The target was the bacterial VapC toxin protein.

Target sequence: MINNYILDTNICIYIINQSPQNVLKKFHELDYRQISISIITYGELFYGISKGHNFAKSKISLDKFTQNIRIIPIDSDVAKHYGDIRAKLSKQGNIIGNNDLWVAAHACSLGATLISNNLKEFERVPGLKTENWVG

Starting minibinder sequence: QSEEEQMRDAVIRVARRQKERFKELGPEVESYYDDIIERAKNGDLDWYADALWDLRRAARKYTEKLEKYRQ

Here is the predicted structure of the unmutated complex.
């Protein structure tokens, strides 16, 4: 099985909160080896629990999620994709958030499909495969 | 189809797929999946969510066992 998926931050939050059910079903129907998150996404999730008022409870939930999902670090190939995508988008006058750009570059480097509930942000990235599990 | 029925169907579908993948590990593994499938007939949303997480953990464990046997 070679099809790989990388989840954005919002999709991860839906899975942790177990709603909506169609996202939870899709997540669990895929083999654990097919799903990953970028280290950038993990950083965003950790920021979310750090700024919340119940870190200890939130940390337990986050750890439950991450112990069964791969967290992939950024390497030089991701950085090359980042630079290339940034340059192409700049020429088109298109702006994407910096963390979203890193996650898009990460997906491209891995040959993975990016799962997001906000495809408008990513649809301008050349060659990026995307799916919206929210529907 | 109700939310409960959709979740029940997902548990059964995942369990059947994993059973087929891991059946060479032996009858105890097959019995684990058969038990989940039978119990899913009378579950609720909380049980189905827990079962899906258990199945994900099992898949990780049994994948590691298969890889170990290939060394």
């Amino acid at each position: 099985m070679i099809n790989n998926y990388i989840l954005d931050t919002n999709i991860c939050i839906y899975i942790i909160n177990q709603s909506p059910q169609n996202v939870l079903k899709k997540f669990h129907e895929l083999d654990y080896r097919q799903i990953s998150i970028s280290i950038i996404t993990y950083g965003e999730l950790f920021y979310g629990i750090s700024k919340g008022h119940n870190f200890a409870k939130s940390k337990i939930s986050l750890d439950k999620f991450t112990q069964n999902i791969r967290i992939i670090p950024i390497d030089s190939d991701v950085a090359k994709h980042y630079g290339d995508i940034r340059a192409k988008l700049s020429k088109q006058g298109n702006i994407i958030g910096n963390n979203d750009l890193w996650v898009a570059a990460h997906a491209c480097s891995l040959g993975a499909t990016l799962i997001s509930n906000n495809l408008k942000e990513f649809e301008r990235v050349p060659g990026l495969k995307t799916e919206n599990w929210v529907g | 189809q109700s939310e409960e029925e959709q979740m029940r169907d997902a548990v059964i579908r995942v369990a059947r797929r994993q059973k087929e993948r891991f059946k060479e590990l032996g009858p105890e593994v097959e019995s684990y999946y058969d038990d989940i499938i039978e119990r899913a007939k009378n579950g609720d949303l909380d049980w189905y969510a827990d079962a899906l997480w258990d199945l994900r953990r099992a898949a990780r464990k049994y994948t590691e066992k298969l890889e170990k046997y290939r060394q």

All structures and effects described here were predicted by computation, not measured in experiments.

The first mutant, W53S, was predicted to bind worse than the starting design. In helix 3 of the binder, W53 had rested against the target's I15, F27, H28 and F65, a largely hydrophobic and aromatic patch. Serine is probably too small and polar to cover that surface, although the mutant could not be placed reliably on the target. The starting design remained the current lead.

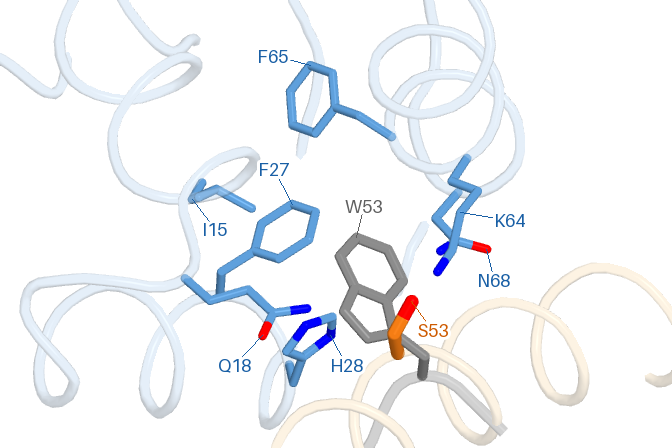
W53S, with the old side chain in gray, the new one in orange and target residues in blue, including I15, F27, H28 and F65. Here and below, any dashes link polar atoms that lie close in one sampled model; the discussion ignores those that don't recur across predictions.

Q6E+D44T was predicted to be neutral and was not kept. In helix 1, Q6 had donated or accepted a hydrogen bond with target K25, whereas glutamate only grazed that lysine despite its complementary charge. Binder position 44, in a loop, had no stable contact with the target as either aspartate or threonine.

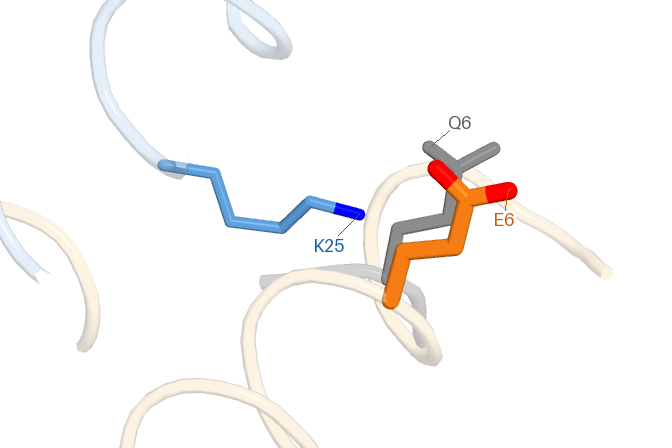
The Q6E edit beside target K25.

With Q6I, predicted affinity was essentially unchanged. Isoleucine replaced the hydrogen bond to target K25 with packing against the same residue, and the binder's M7 gained contact with target L24. The exchange of polar for nonpolar contact apparently came out even, and Q6 stayed.

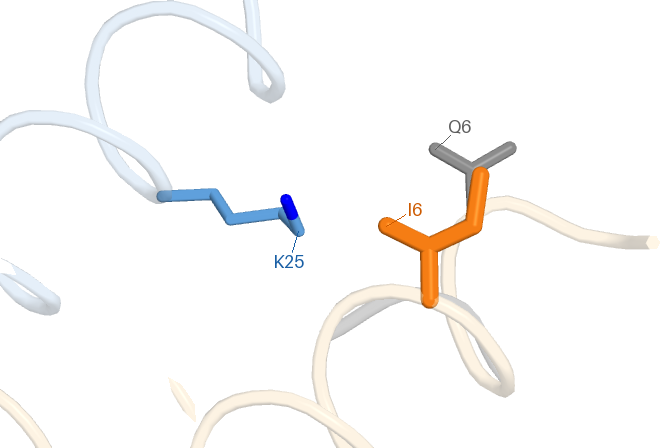
The Q6I edit beside target K25.

T63D was predicted to be strongly beneficial. Threonine at this helix 3 position had simply leaned on target Y32. Aspartate kept that contact, hydrogen-bonded to the tyrosine and formed a salt bridge with target R33, so a carboxylate seemed well matched to the neighboring hydroxyl and positive charge. Elsewhere, the binder's M7, W53 and A59 picked up contacts with target L24, N68 and Y32, respectively, while its R56 lost contact with N68. This mutant became the current lead.

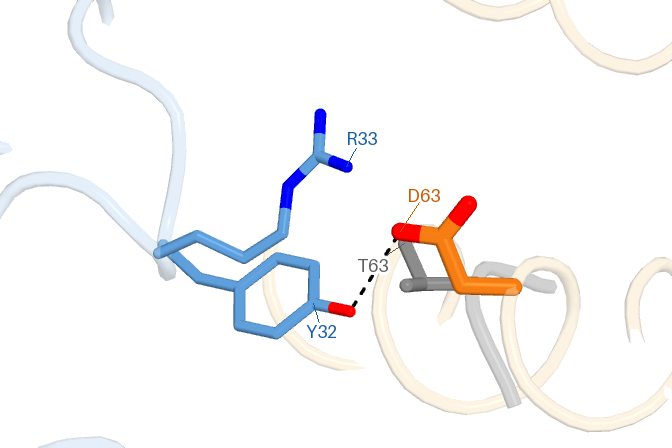
T63D with target Y32 and R33.

Adding R60M gave higher predicted affinity. The helix 3 arginine had lain against target Y32 and hydrogen-bonded to the backbone of target Q67; methionine gave up that bond and settled against both Y32 and N68. The binder's R56 also lost its hydrogen bond to the backbone of target L30. A flexible, uncharged side chain may have fitted beside the tyrosine ring well enough to outweigh these losses. R60M was carried forward with T63D.

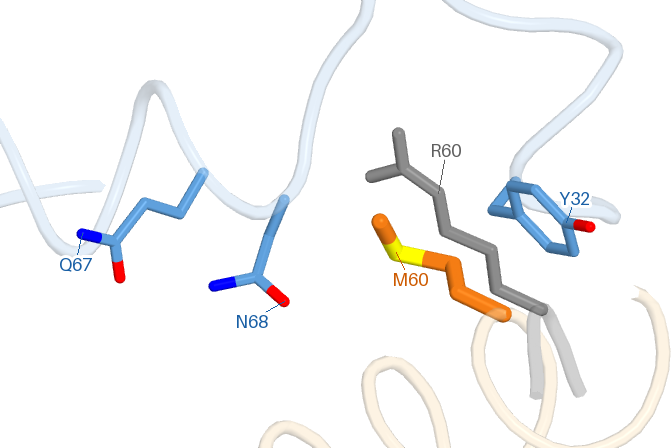
R60M with target Y32, Q67 and N68.

R17T made no appreciable difference to predicted binding and was not adopted. R17, in helix 1, had hydrogen-bonded to the backbone of target E29, while threonine made no lasting contact. The binder's R57 also stopped touching target N68. Neither interaction appeared to count for much in this background.

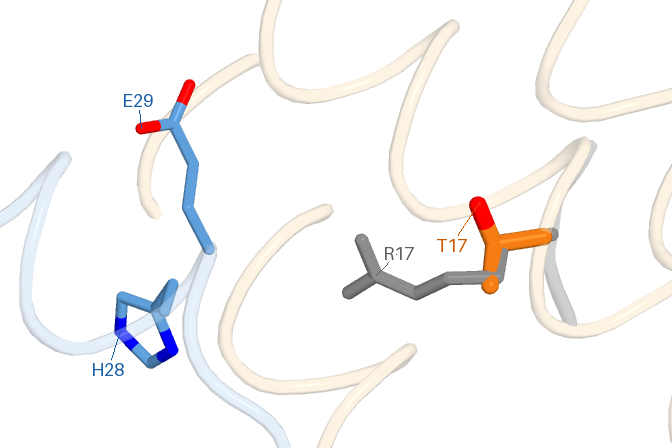
R17T with target H28 and E29.

For W53L, predicted affinity was far lower than for the current lead. There, the tryptophan had contacted target I15, F27, H28 and N68 and hydrogen-bonded to Q18. No dependable bound arrangement emerged with leucine. Together with the serine result, this suggested that hydrophobicity alone was not enough and that the site favored the broad indole ring. W53 was retained.

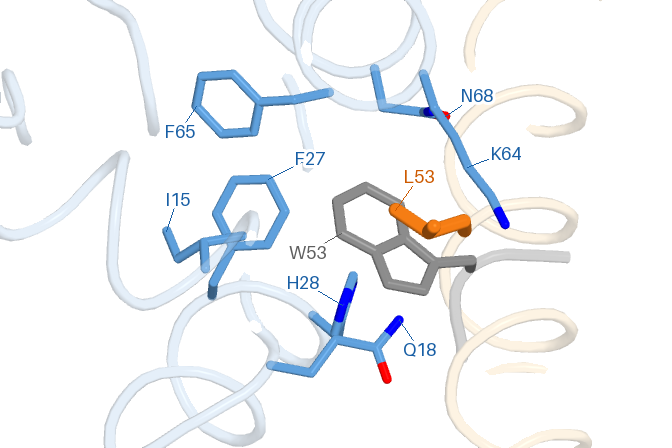
W53L among target residues including I15, Q18, F27, H28 and N68.

A10L+D44T was predicted to bind better. In helix 1, leucine met the same target residues as alanine, K25 and E29, with more nonpolar surface to offer their aliphatic stems. Loop residue T44 made no persistent contact. Around them, the binder gained hydrogen bonds from Q6 to target K25 and from R56 to the backbone of target L30, as well as a salt bridge from R17 to target E29, and its R13 no longer sat near the like-charged K25. It lost the contact of V14 with target E29 and the bond from W53 to target Q18. Location made A10L the likelier contributor, but neither edit was tested alone. Both entered the current lead.

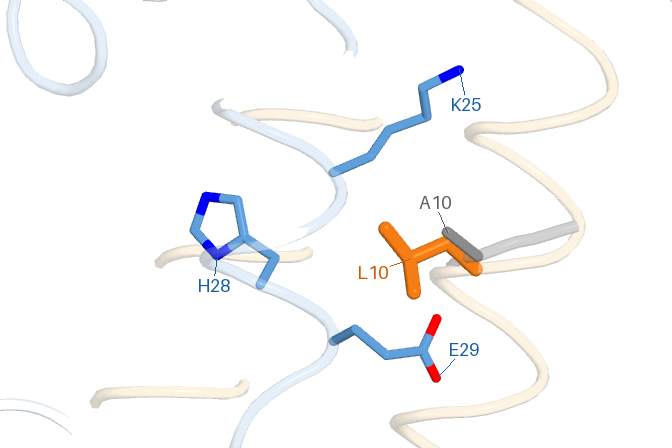
A10L with target K25, H28 and E29.

L10Y+R57Y was predicted to be strongly deleterious and was dropped. L10 had lain against target K25 and E29, and R57, in helix 3, against target N68. The mutant's placement was too uncertain to reveal new contacts. A bulky ring might have crowded either site, but the effects of the two edits could not be separated.

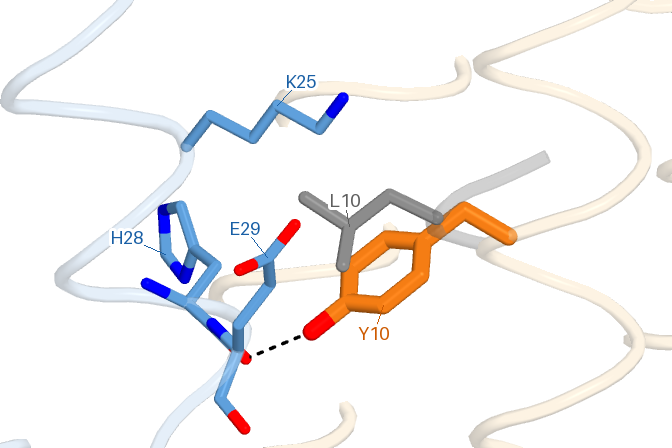
L10Y with target K25, H28 and E29.

The predicted effect of A59S was neutral. Serine at this helix 3 position touched target Y32 just as alanine had, and its hydroxyl found no hydrogen-bonding partner on the target. The current lead kept alanine.

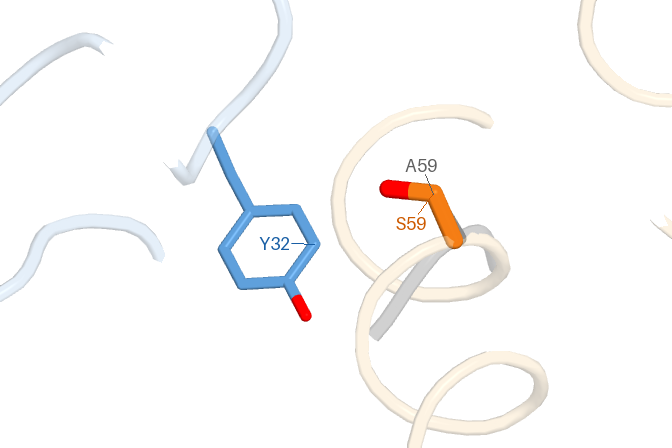
A59S next to target Y32.

Q6E, now on its own, left predicted affinity about where it was. This time glutamate turned the hydrogen bond with target K25 into a salt bridge. Surface charge pairs often gain little because both partners must shed water, which might explain the indifference here. The edit was not carried forward.

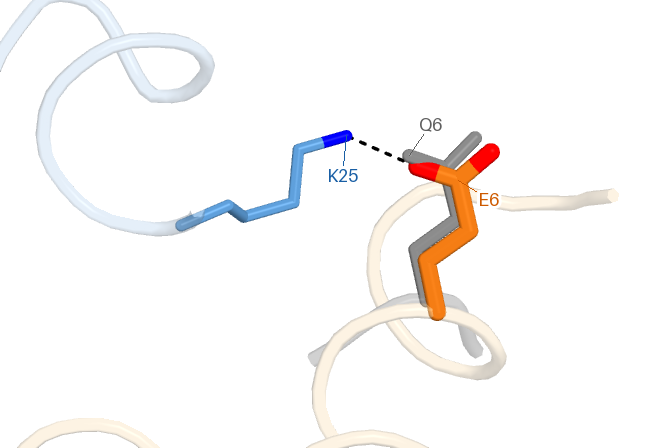
Q6E next to target K25.

A59V+M60Q was predicted to bind much worse. Both new side chains still touched target Y32, and glutamine hydrogen-bonded to target N68 where methionine had packed against it. The binder's W53 traded contact with N68 for target K64 and F65, and its M7 lost contact with target K25. These changes hinted at a shift in how the binder sat, whether from the branched valine, the more polar glutamine or both. Neither edit was kept.

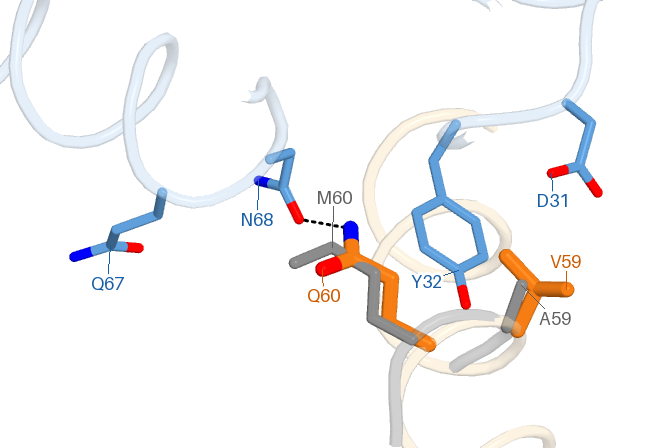
A59V+M60Q with target D31, Y32, Q67 and N68.

D34S was predicted to have little effect, and the current lead stood. This position lay in the binder's helix 2, and neither aspartate nor serine engaged the target in any sustained way.

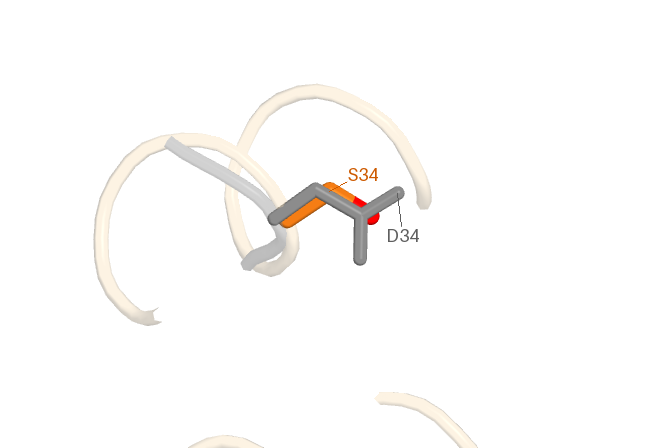
The D34S edit, with no target residue near enough to be shown.

Predicted affinity fell sharply with L10H. Histidine stayed against target E29 and hydrogen-bonded to the backbone of target H28, but lacked leucine's contact with K25. The binder also lost the packing of M7 against target K25, the salt bridge from R13 to target E29 and the bond from R17 to the E29 backbone. The polar ring seemed to gain its own bond at the expense of its helix 1 neighbors, and leucine stayed.

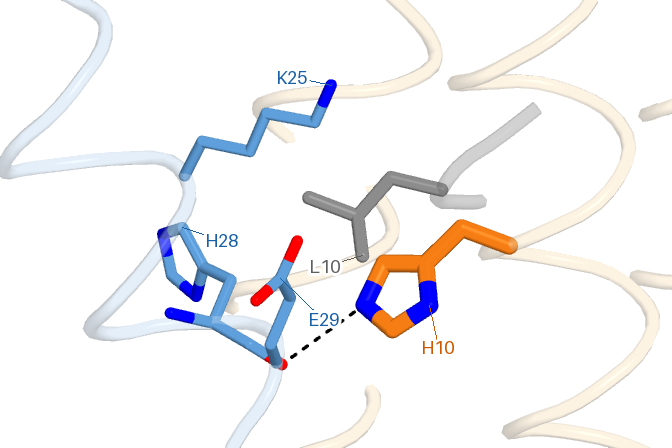
L10H with target K25, H28 and E29.

The mutant L10R+R13N had much lower predicted affinity and was set aside. R10 touched target E29 and hydrogen-bonded to the backbones of H28 and E29, but no longer contacted K25. The shorter, uncharged N13 lost the salt bridge to target E29. Binder R17 lost its links to E29 as well, and M7 its contact with target K25, while R57 gained a backbone hydrogen bond with target N68. As with histidine, new backbone bonds apparently did not make up for the disruption around E29, though the blame could not be assigned to one edit.

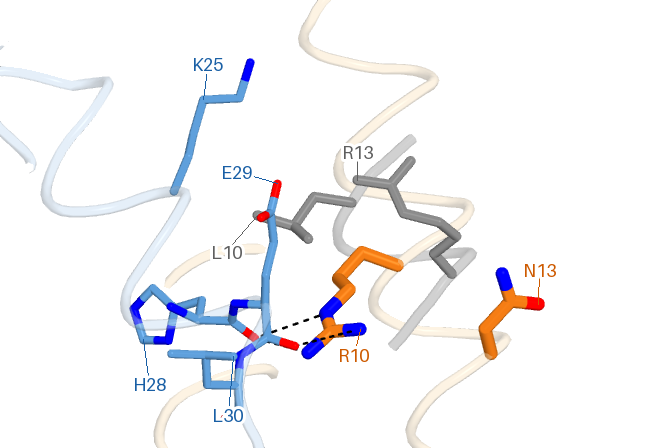
L10R+R13N with target K25, H28, E29 and L30.

M60H was predicted to be deleterious. Histidine contacted target Y32 and N68 just as methionine had, so the contacts did not explain the decline. A rigid, polar ring may conform to this surface less well than a pliable thioether chain. M60 remained in the current lead.

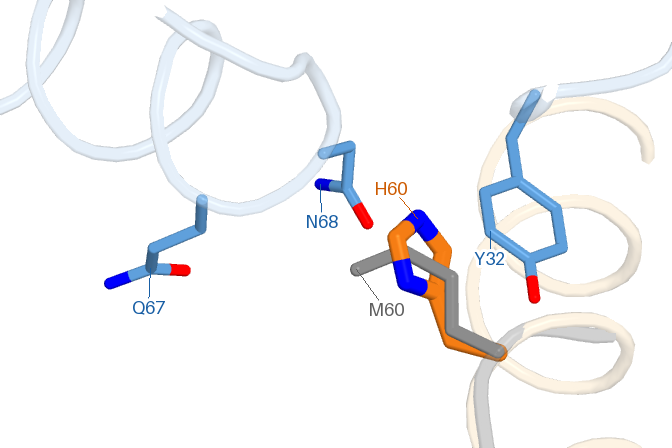
M60H with target Y32, Q67 and N68.

With R17M, the design was predicted to bind worse, and the edit was discarded. In the current lead, R17 held target E29 through both a backbone hydrogen bond and a salt bridge, whereas methionine formed no stable contact. The salt bridge had been absent when R17T was predicted to be neutral, which could explain why removing the arginine now carried a cost.

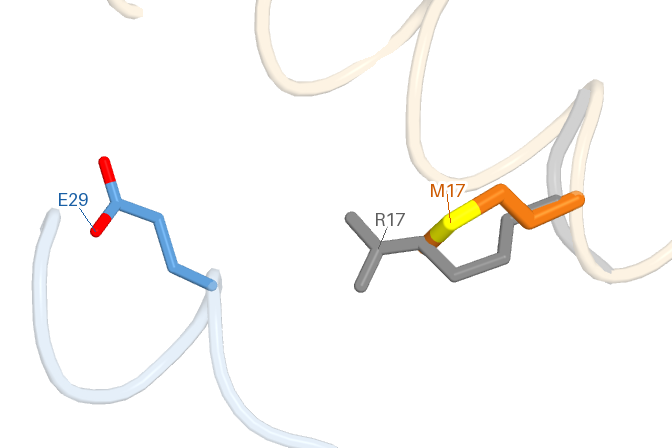
R17M next to target E29.

R17Y was predicted to be highly deleterious and was not kept. Tyrosine forfeited the same interactions with target E29 and only brushed target D31 and R33. The salt bridge between binder D63 and target R33 also disappeared, a plausible reason for the loss being larger than with methionine.

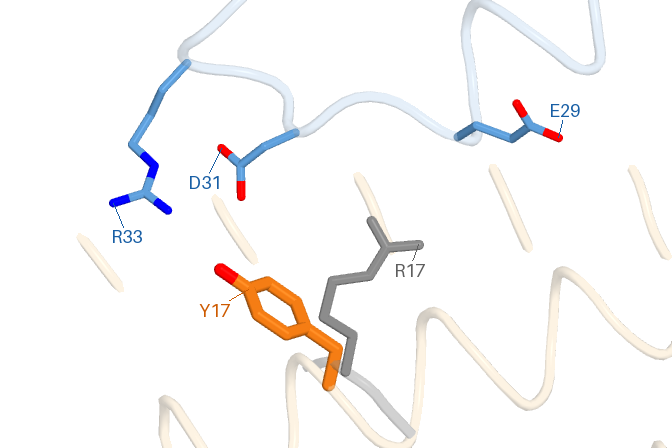
R17Y with target E29, D31 and R33.

The best design overall carried A10L+D44T+R60M+T63D. It was predicted to bind far better than the starting design, and its interface was modelled with confidence.

Final minibinder sequence: QSEEEQMRDLVIRVARRQKERFKELGPEVESYYDDIIERAKNGTLDWYADALWDLRRAAMKYDEKLEKYRQ

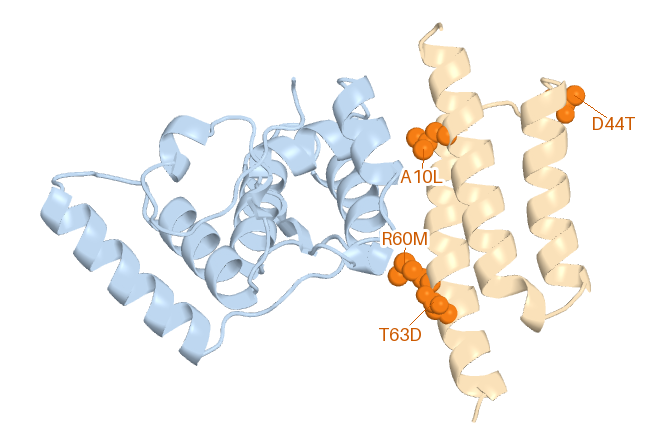
The whole final complex, with the target in pale blue, the binder in pale orange and the side chains that differ from the start as orange spheres.

On binder helix 3, the predictions favored tryptophan at 53 to cover target I15, F27, H28 and N68, aspartate at 63 to pair with target Y32 and R33, and flexible, nonpolar methionine at 60 against Y32 and N68. A small residue, alanine or serine, suited position 59. On helix 1, they favored leucine at 10 against target K25 and E29, with arginines at 17 and probably 13 pairing with E29. The binder's M7, R21, L52 and R56 also contacted the target but were never varied, while positions 6, 34 and 44 appeared tolerant. The predictions argued against smaller residues at 53, histidine at 10 or 60, and replacing R17 once it had its salt bridge. Tyrosine or arginine at 10, asparagine at 13, tyrosine at 57, valine at 59 and glutamine at 60 were also disfavored, though each was tested only alongside another edit.